Side-chain swaps in a minibinder against LptA

The target was LptA from Parvularcula, a protein of the system that exports lipopolysaccharide to the bacterial outer membrane. The site was a set of β-strands rich in alanine and valine, with adjoining loops that carry glycine and glutamate.

Target sequence: MNSRSFAGGILGLALLCVPAAAQQPFAGLSSDEPISVDAQRCDALQREDRVICTGEVMIAQGPALLTADRMEITFAPGTQDFTRIEGEGRVRYASGEDAISGRAGVFDAATSTITVTGDVVVVQGEQVITGDRLVYNTETGALSFSAADGGRVRGLFQATKERG

Starting binder, a helical protein of 80 residues: EKMTFREKLIELLEKVAKGEIDDIDKELRELKKESAEEFKDGKRKDFDVALAYIFFKQYEKADIEQLKKLAKAFLKILEQ

In silico complex, binder last:
């Protein structure tokens, strides 16, 4: 009898592998997959850990799209794994049902976040959020607000009446 | 030579922002068709297509007041 209960417990965990993979509604920007880059010009820096692109810069990864007038892409040393993407000028991001714009933005691969500043507009599902600085998690769609200097959040945030 | 996908999207969103939604289904279908042709030329204006698809999904769910807010936000995103 004890051997059957032991085997039953293991089978219960196996179901987690099947249904979740088919139900991911979007693939946000992540460091786990390669990106494509399209621009008018890209210059590799001498150390080859950074690439600077200008002219209608577009980074795509599956349904995730990040655009700006200029971008700087940093890679882990000796690899093609990007660690950071800095965008300046008409920064925009879209994936799934989320769209974000601002004047500048930084994607950090270690945290899977885009920090957007300057006349920020966020559309997330039915919500429209505006502000000076927002942090968006590309894996979860979570939004967070933080002070630019690392201090306290001081703005009034409108509570949403929507399901989020 | 031709009106761009972005310009047509902006015109649609301007109509919605004014509450003029009587015939936007036709314009939405035309934008879907044009977005497929834009991909044949490469990945140009992929962001505008992503915005259009987000709007299509919300059009099916949101009431007119939410659609007006969304249209205004999308116009701001496109104009930045």
């Amino acid at each position: 009898m004890n051997s059957r209960s032991f085997a039953g417990g293991i089978l219960g965990l196996a179901l987690l592998c099947v249904p979740a993979a088919a139900q991911q509604p979007f693939a946000g920007l992540s460091s786990d997959e390669p990106i494509s880059v399209d621009a008018q010009r890209c210059d590799a820096l001498q150390r080859e850990d950074r690439v600077i692109c200008t002219g209608e810069v577009m980074i795509a990864q599956g349904p995730a799209l990040l655009t700006a007038d200029r971008m700087e892409i940093t890679f882990a040393p000796g690899t093609q794994d990007f660690t950071r993407i800095e965008g300046e000028g008409r920064v925009r991001y879209a994936s799934g049902e989320d769209a974000i714009s601002g004047r500048a933005g930084v994607f950090d691969a270690a945290t899977s976040t885009i920090t957007v500043t300057g006349d920020v507009v966020v559309v997330q599902g039915e919500q429209v959020i505006t502000g000076d600085r927002l942090v968006y998690n590309t894996e979860t769609g979570a939004l967070s607000f933080s002070a630019a200097d690392g201090g306290r959040v001081r703005g009034l945030f409108q509570a949403t009446k929507e399901r989020g | 030579e031709k009106m761009t996908f972005r310009e047509k999207l902006i015109e649609l969103l301007e109509k919605v922002a004014k509450g003029e939604i009587d015939d936007i289904d036709k314009e939405l279908r035309e934008l879907k068709k044009e977005s497929a042709e834009e991909f044949k030329d490469g990945k140009r204006k992929d962001f505008d297509v992503a915005l259009a698809y987000i709007f299509f999904k919300q059009y099916e769910k949101a009431d007119i007041e939410q659609l007006k807010k969304l249209a205004k936000a999308f116009l701001k995103i496109l104009e930045q």

All structures and binding outcomes described here came from computation, and none was measured. Each mutant was compared with the parent sequence, meaning the best design up to that point.

1. The binder mutant D46I/K57N was a poorer predicted binder than the start. I46 settled against target M58 and L65, which the aspartate had only grazed, but N57 gave up the lysine's salt bridge to target E97. Binder F47 also lost contact with target Y93. These losses may have outweighed the added hydrophobic contact.

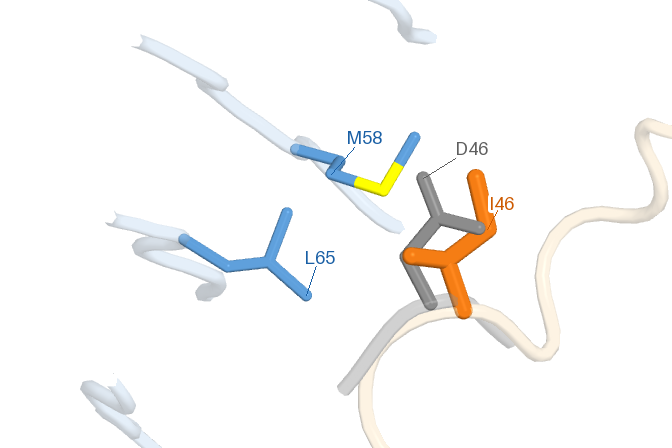
D46I beside target M58 and L65, with the old side chain in gray, the new one in orange and target residues in blue. Dashes in these pictures mark polar contacts in a single prediction; the text goes by what most predictions agree on, which may be fewer bonds.

2. Q66K/I77M was predicted to improve binding. In helix 4, K66 formed a salt bridge with target E126, which glutamine had hardly reached. M77 kept the isoleucine's backbone hydrogen bond to target R92 and its contacts with S101 and V121, while extending to A99, I100, V122 and V123. Charge pairing and the flexible methionine may both have helped, although binder K57 lost its bridge to target E97. This mutant became the parent sequence.

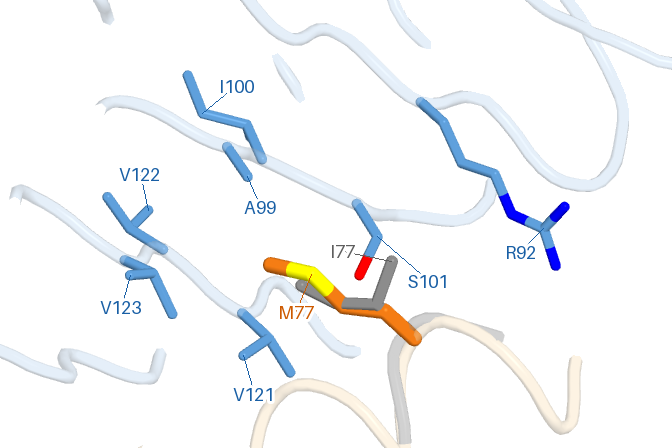
I77M among target R92, A99 to S101 and V121 to V123.

3. D63R/F74L was far less likely to bind, by the model. Binder D63 had made no lasting contact, whereas F74 had rested on target V123. The mutant could not be placed reliably, so its contacts offered no explanation. Loss of the aromatic ring was a plausible cause, but so was the charge reversal in the loop.

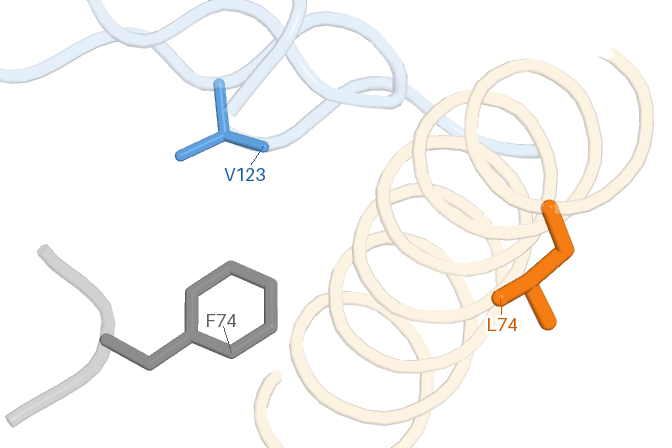
F74L near target V123, with the mutant laid onto the parent's pose.

4. With A73S/Q80E, the modelled interface deteriorated. S73 still met target V128, but brought a hydroxyl to a nonpolar contact. At the binder's end, E80 kept little of the glutamine's contact with target R90 despite its complementary charge, and binder F47 lost target A99. Either swap could have been responsible.

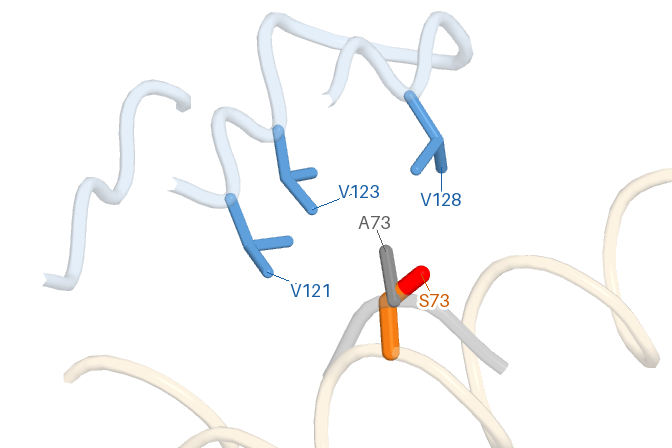
A73S beside target V121, V123 and V128.

5. L70G/A73P was predicted to diminish binding sharply. Glycine removed the leucine's contact with target V123, while P73 stayed against V128. Binder K66 lost its salt bridge to target E126, and new contacts from helix 3 did not compensate. Glycine and proline both tend to destabilize helices, so the pair probably disturbed helix 4.

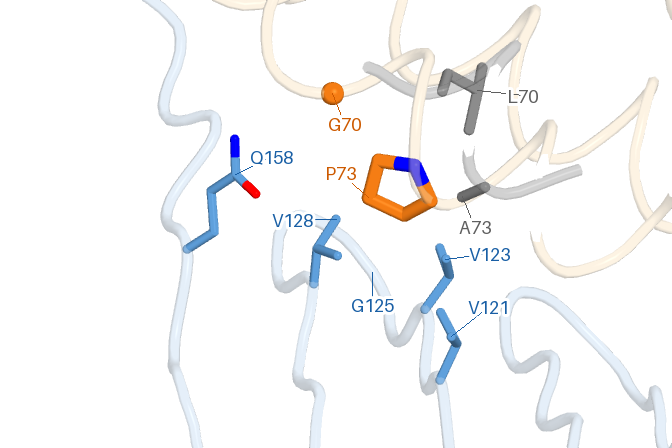
L70G/A73P with target V121, V123, G125, V128 and Q158.

6. I54A/K69S gave a poorer predicted binder. In helix 3, I54 had lain against target E97 and D98, but the shorter alanine reached only E97. Binder position 69 remained marginal to the interface, and F47 lost target A99. Reduced packing along helix 3 was a reasonable explanation.

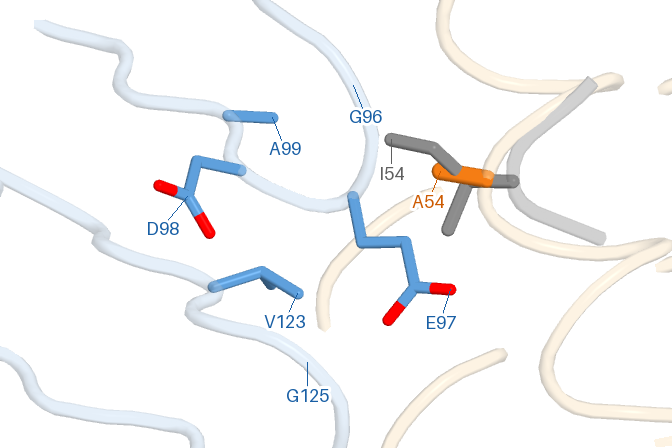
I54A facing target G96 to A99, V123 and G125.

7. R6E/Q80N left predicted binding about the same. E6 removed a positive charge near target R92 without making a stable contact of its own. N80 only skimmed target R90, R92 and S101, where glutamine had rested against R90, and binder L78 gained a backbone hydrogen bond to R92. Small gains and losses may have cancelled, and the parent sequence was retained.

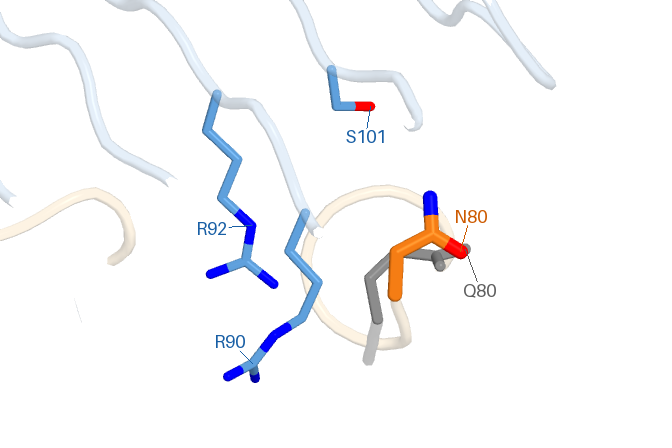
Q80N near target R90, R92 and S101.

8. K45P/Q58K was predicted to impair binding. Binder position 45 stayed at the fringe of target M58 and L65. Q58 had hydrogen-bonded to target E97 and contacted G125 and E126, whereas K58 met V123 and bonded to the G125 backbone. The binder shifted, losing contacts from F47, I54 and Q80, which perhaps cost more than the lysine gained.

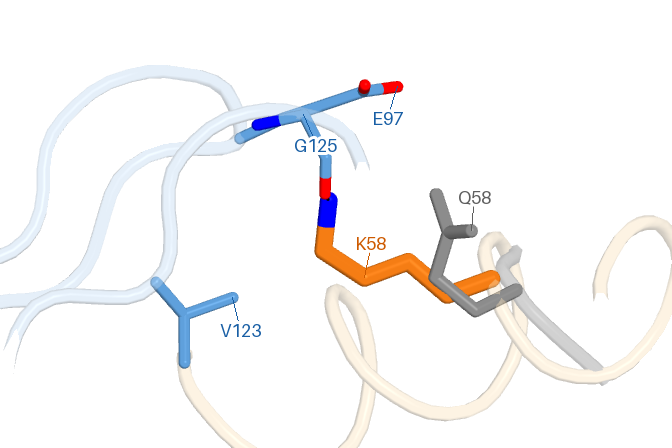
Q58K with target E97, V123 and G125, the old binder laid onto the new pose.

9. R6Q/R44Y was predicted to boost binding. R44 had made no persistent contact, but tyrosine lay along target A94, S95 and G96 and hydrogen-bonded to the G96 backbone. Such small residues leave the main chain accessible, which probably suited a flat ring. Q6 stayed clear of the target and may have relieved repulsion from its R92. Both swaps passed into the parent sequence.

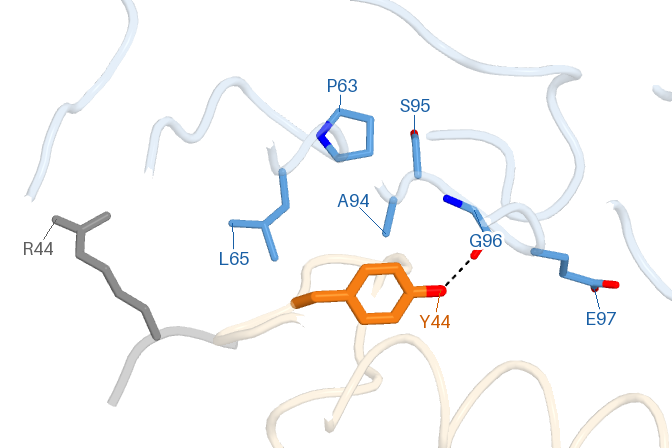
R44Y with target P63, L65 and A94 to E97, the old binder laid onto the new pose.

10. D46G/A50V was a much poorer predicted binder. Binder position 46 remained peripheral, while V50 pressed against target A94, which alanine had only brushed. Binder Y44 lost target A94, S95 and its hydrogen bond to G96. Valine may have crowded out the tyrosine, or glycine may have loosened the loop carrying it.

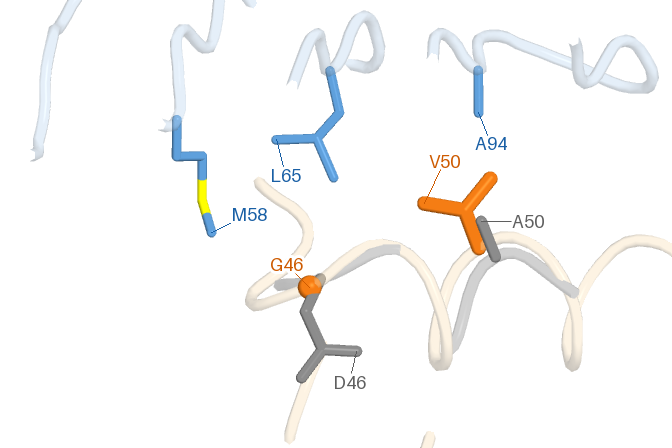
D46G/A50V beside target M58, L65 and A94.

11. Y44Q/F47L made binding far less likely, by the model. In the parent sequence, Y44 had covered target A94 to G96, and F47 had contacted R92, A94 and A99. No dependable arrangement of the complex emerged with both rings gone, suggesting that at least one served as an anchor.

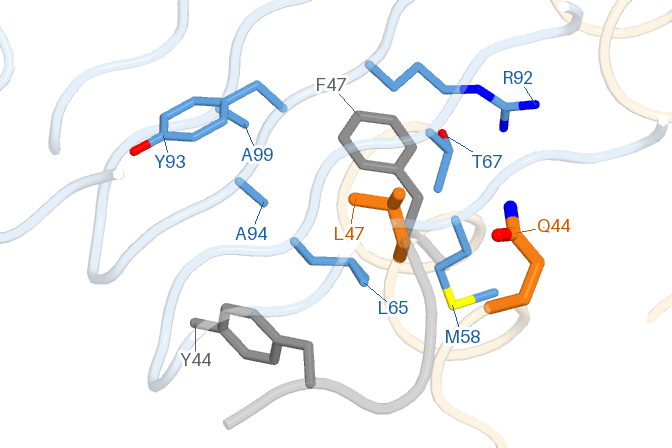
Y44Q/F47L with target M58, L65, T67, R92 to A94 and A99.

12. With F47Q/K69Y, the modelled interface deteriorated greatly. Q47 hydrogen-bonded to target T67 and the R92 backbone, but left A94 and A99, which phenylalanine had covered. Y69 gained contact with target V128 and L156, while binder Y44 lost target S95. The new interactions apparently could not replace an aromatic ring on this nonpolar patch.

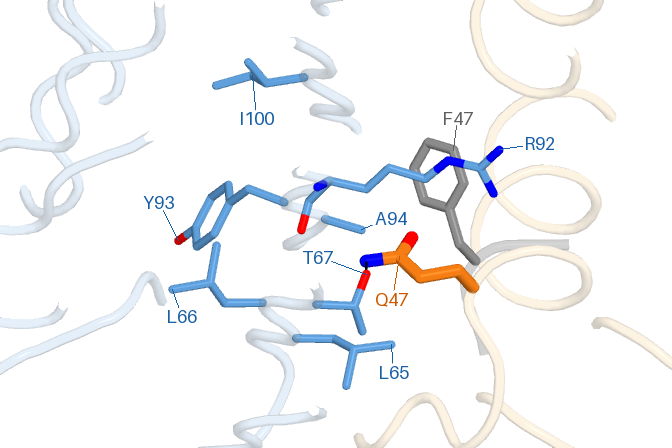
F47Q among target L65 to T67, R92 to A94 and I100.

13. F47L/K76W was predicted to impair binding severely. The swaps replaced the ring over target A94 and A99 and the lysine against target V121, and the mutant's placement was too uncertain to interpret. Tryptophan's bulk may have contributed. However, the heavy cost in each mutant lacking F47 pointed toward that residue, although it was never swapped alone.

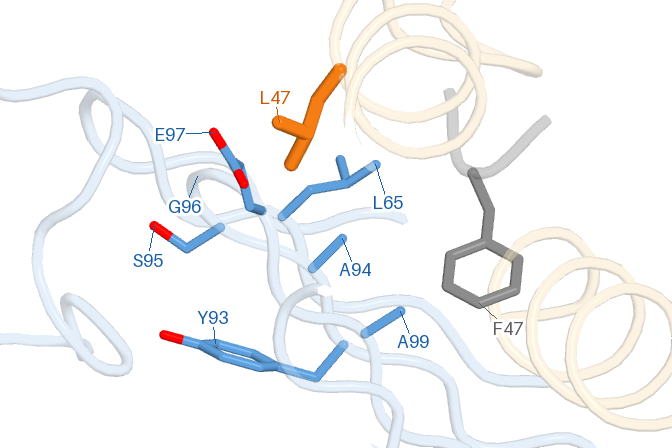
F47L near target L65, Y93 to E97 and A99, with the mutant laid onto the parent's pose.

14. F39Y/Y44R was less likely to bind, by the model. Restoring arginine removed the tyrosine's contacts with target A94 to G96. In helix 2, Y39 reached target G96 and hydrogen-bonded to the P63 backbone, where phenylalanine had had no regular partner. Binder K45 also gained target M58 and A60, but these additions seemed insufficient to replace Y44.

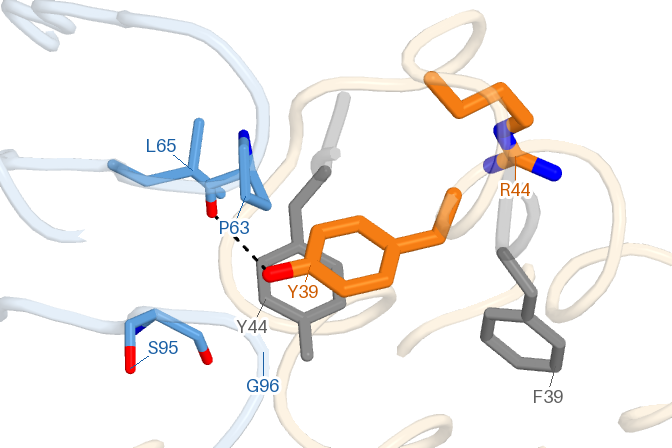
F39Y/Y44R with target P63, L65, S95 and G96, the old binder laid onto the new pose.

15. Q58H/L70V was predicted to diminish binding. Histidine kept the glutamine's contact with target G125 but lost E126, while V70 retained V123 and added E126. Farther away, binder Y44 lost target A94 and S95, and F47 lost A99. The swaps may therefore have changed how the aromatic residues sat on the strands.

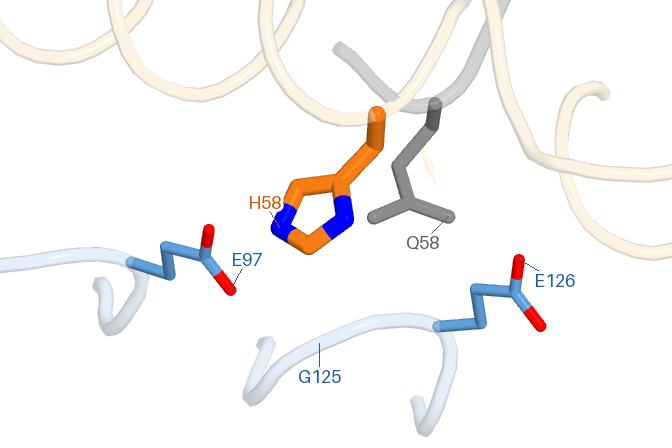
Q58H beside target E97, G125 and E126.

The best design overall was mutant 9, which carried R6Q/R44Y/Q66K/I77M. It was a far better predicted binder than the start, and its interface was modelled with confidence.

Final sequence: EKMTFQEKLIELLEKVAKGEIDDIDKELRELKKESAEEFKDGKYKDFDVALAYIFFKQYEKADIEKLKKLAKAFLKMLEQ

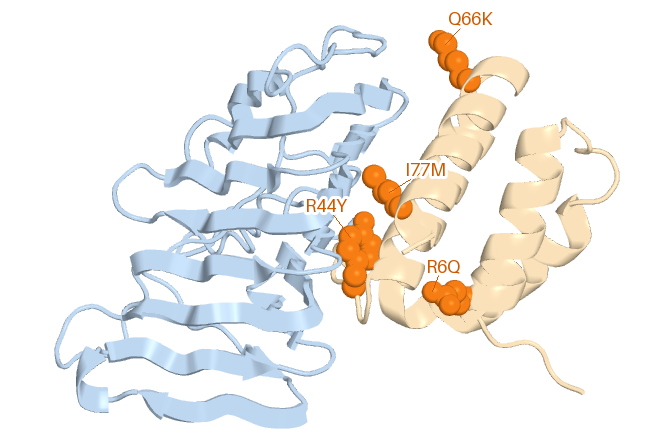
The final complex, with the target in pale blue, the binder in pale orange and side chains that differ from the start as orange spheres.

Against this target, the predictions favored aromatic and hydrophobic side chains across the strands, with polar partners for the loops. Because swaps came in pairs, the role of each position remained an inference. The preferred binder had tyrosine at 44 along target A94 to G96, phenylalanine at 47 over R92, A94 and A99, and a long, flexible methionine at 77 spanning A99 to S101 and V121 to V123. Nonpolar L70, A73 and F74 on the binder covered target V123 and V128. At the acidic loops, binder I54 and Q58 supplied packing and K66 paired with target E126, while a neutral residue at binder position 6 avoided a like charge near target R92.

The predictions disfavored mutants that removed the aromatic rings at binder positions 44, 47 or 74, put glycine and proline into helix 4, or combined a glycine at 46 with a larger side chain at 50. New contacts elsewhere did not rescue designs in which Y44 or F47 lost part of its hold on target A94 or A99.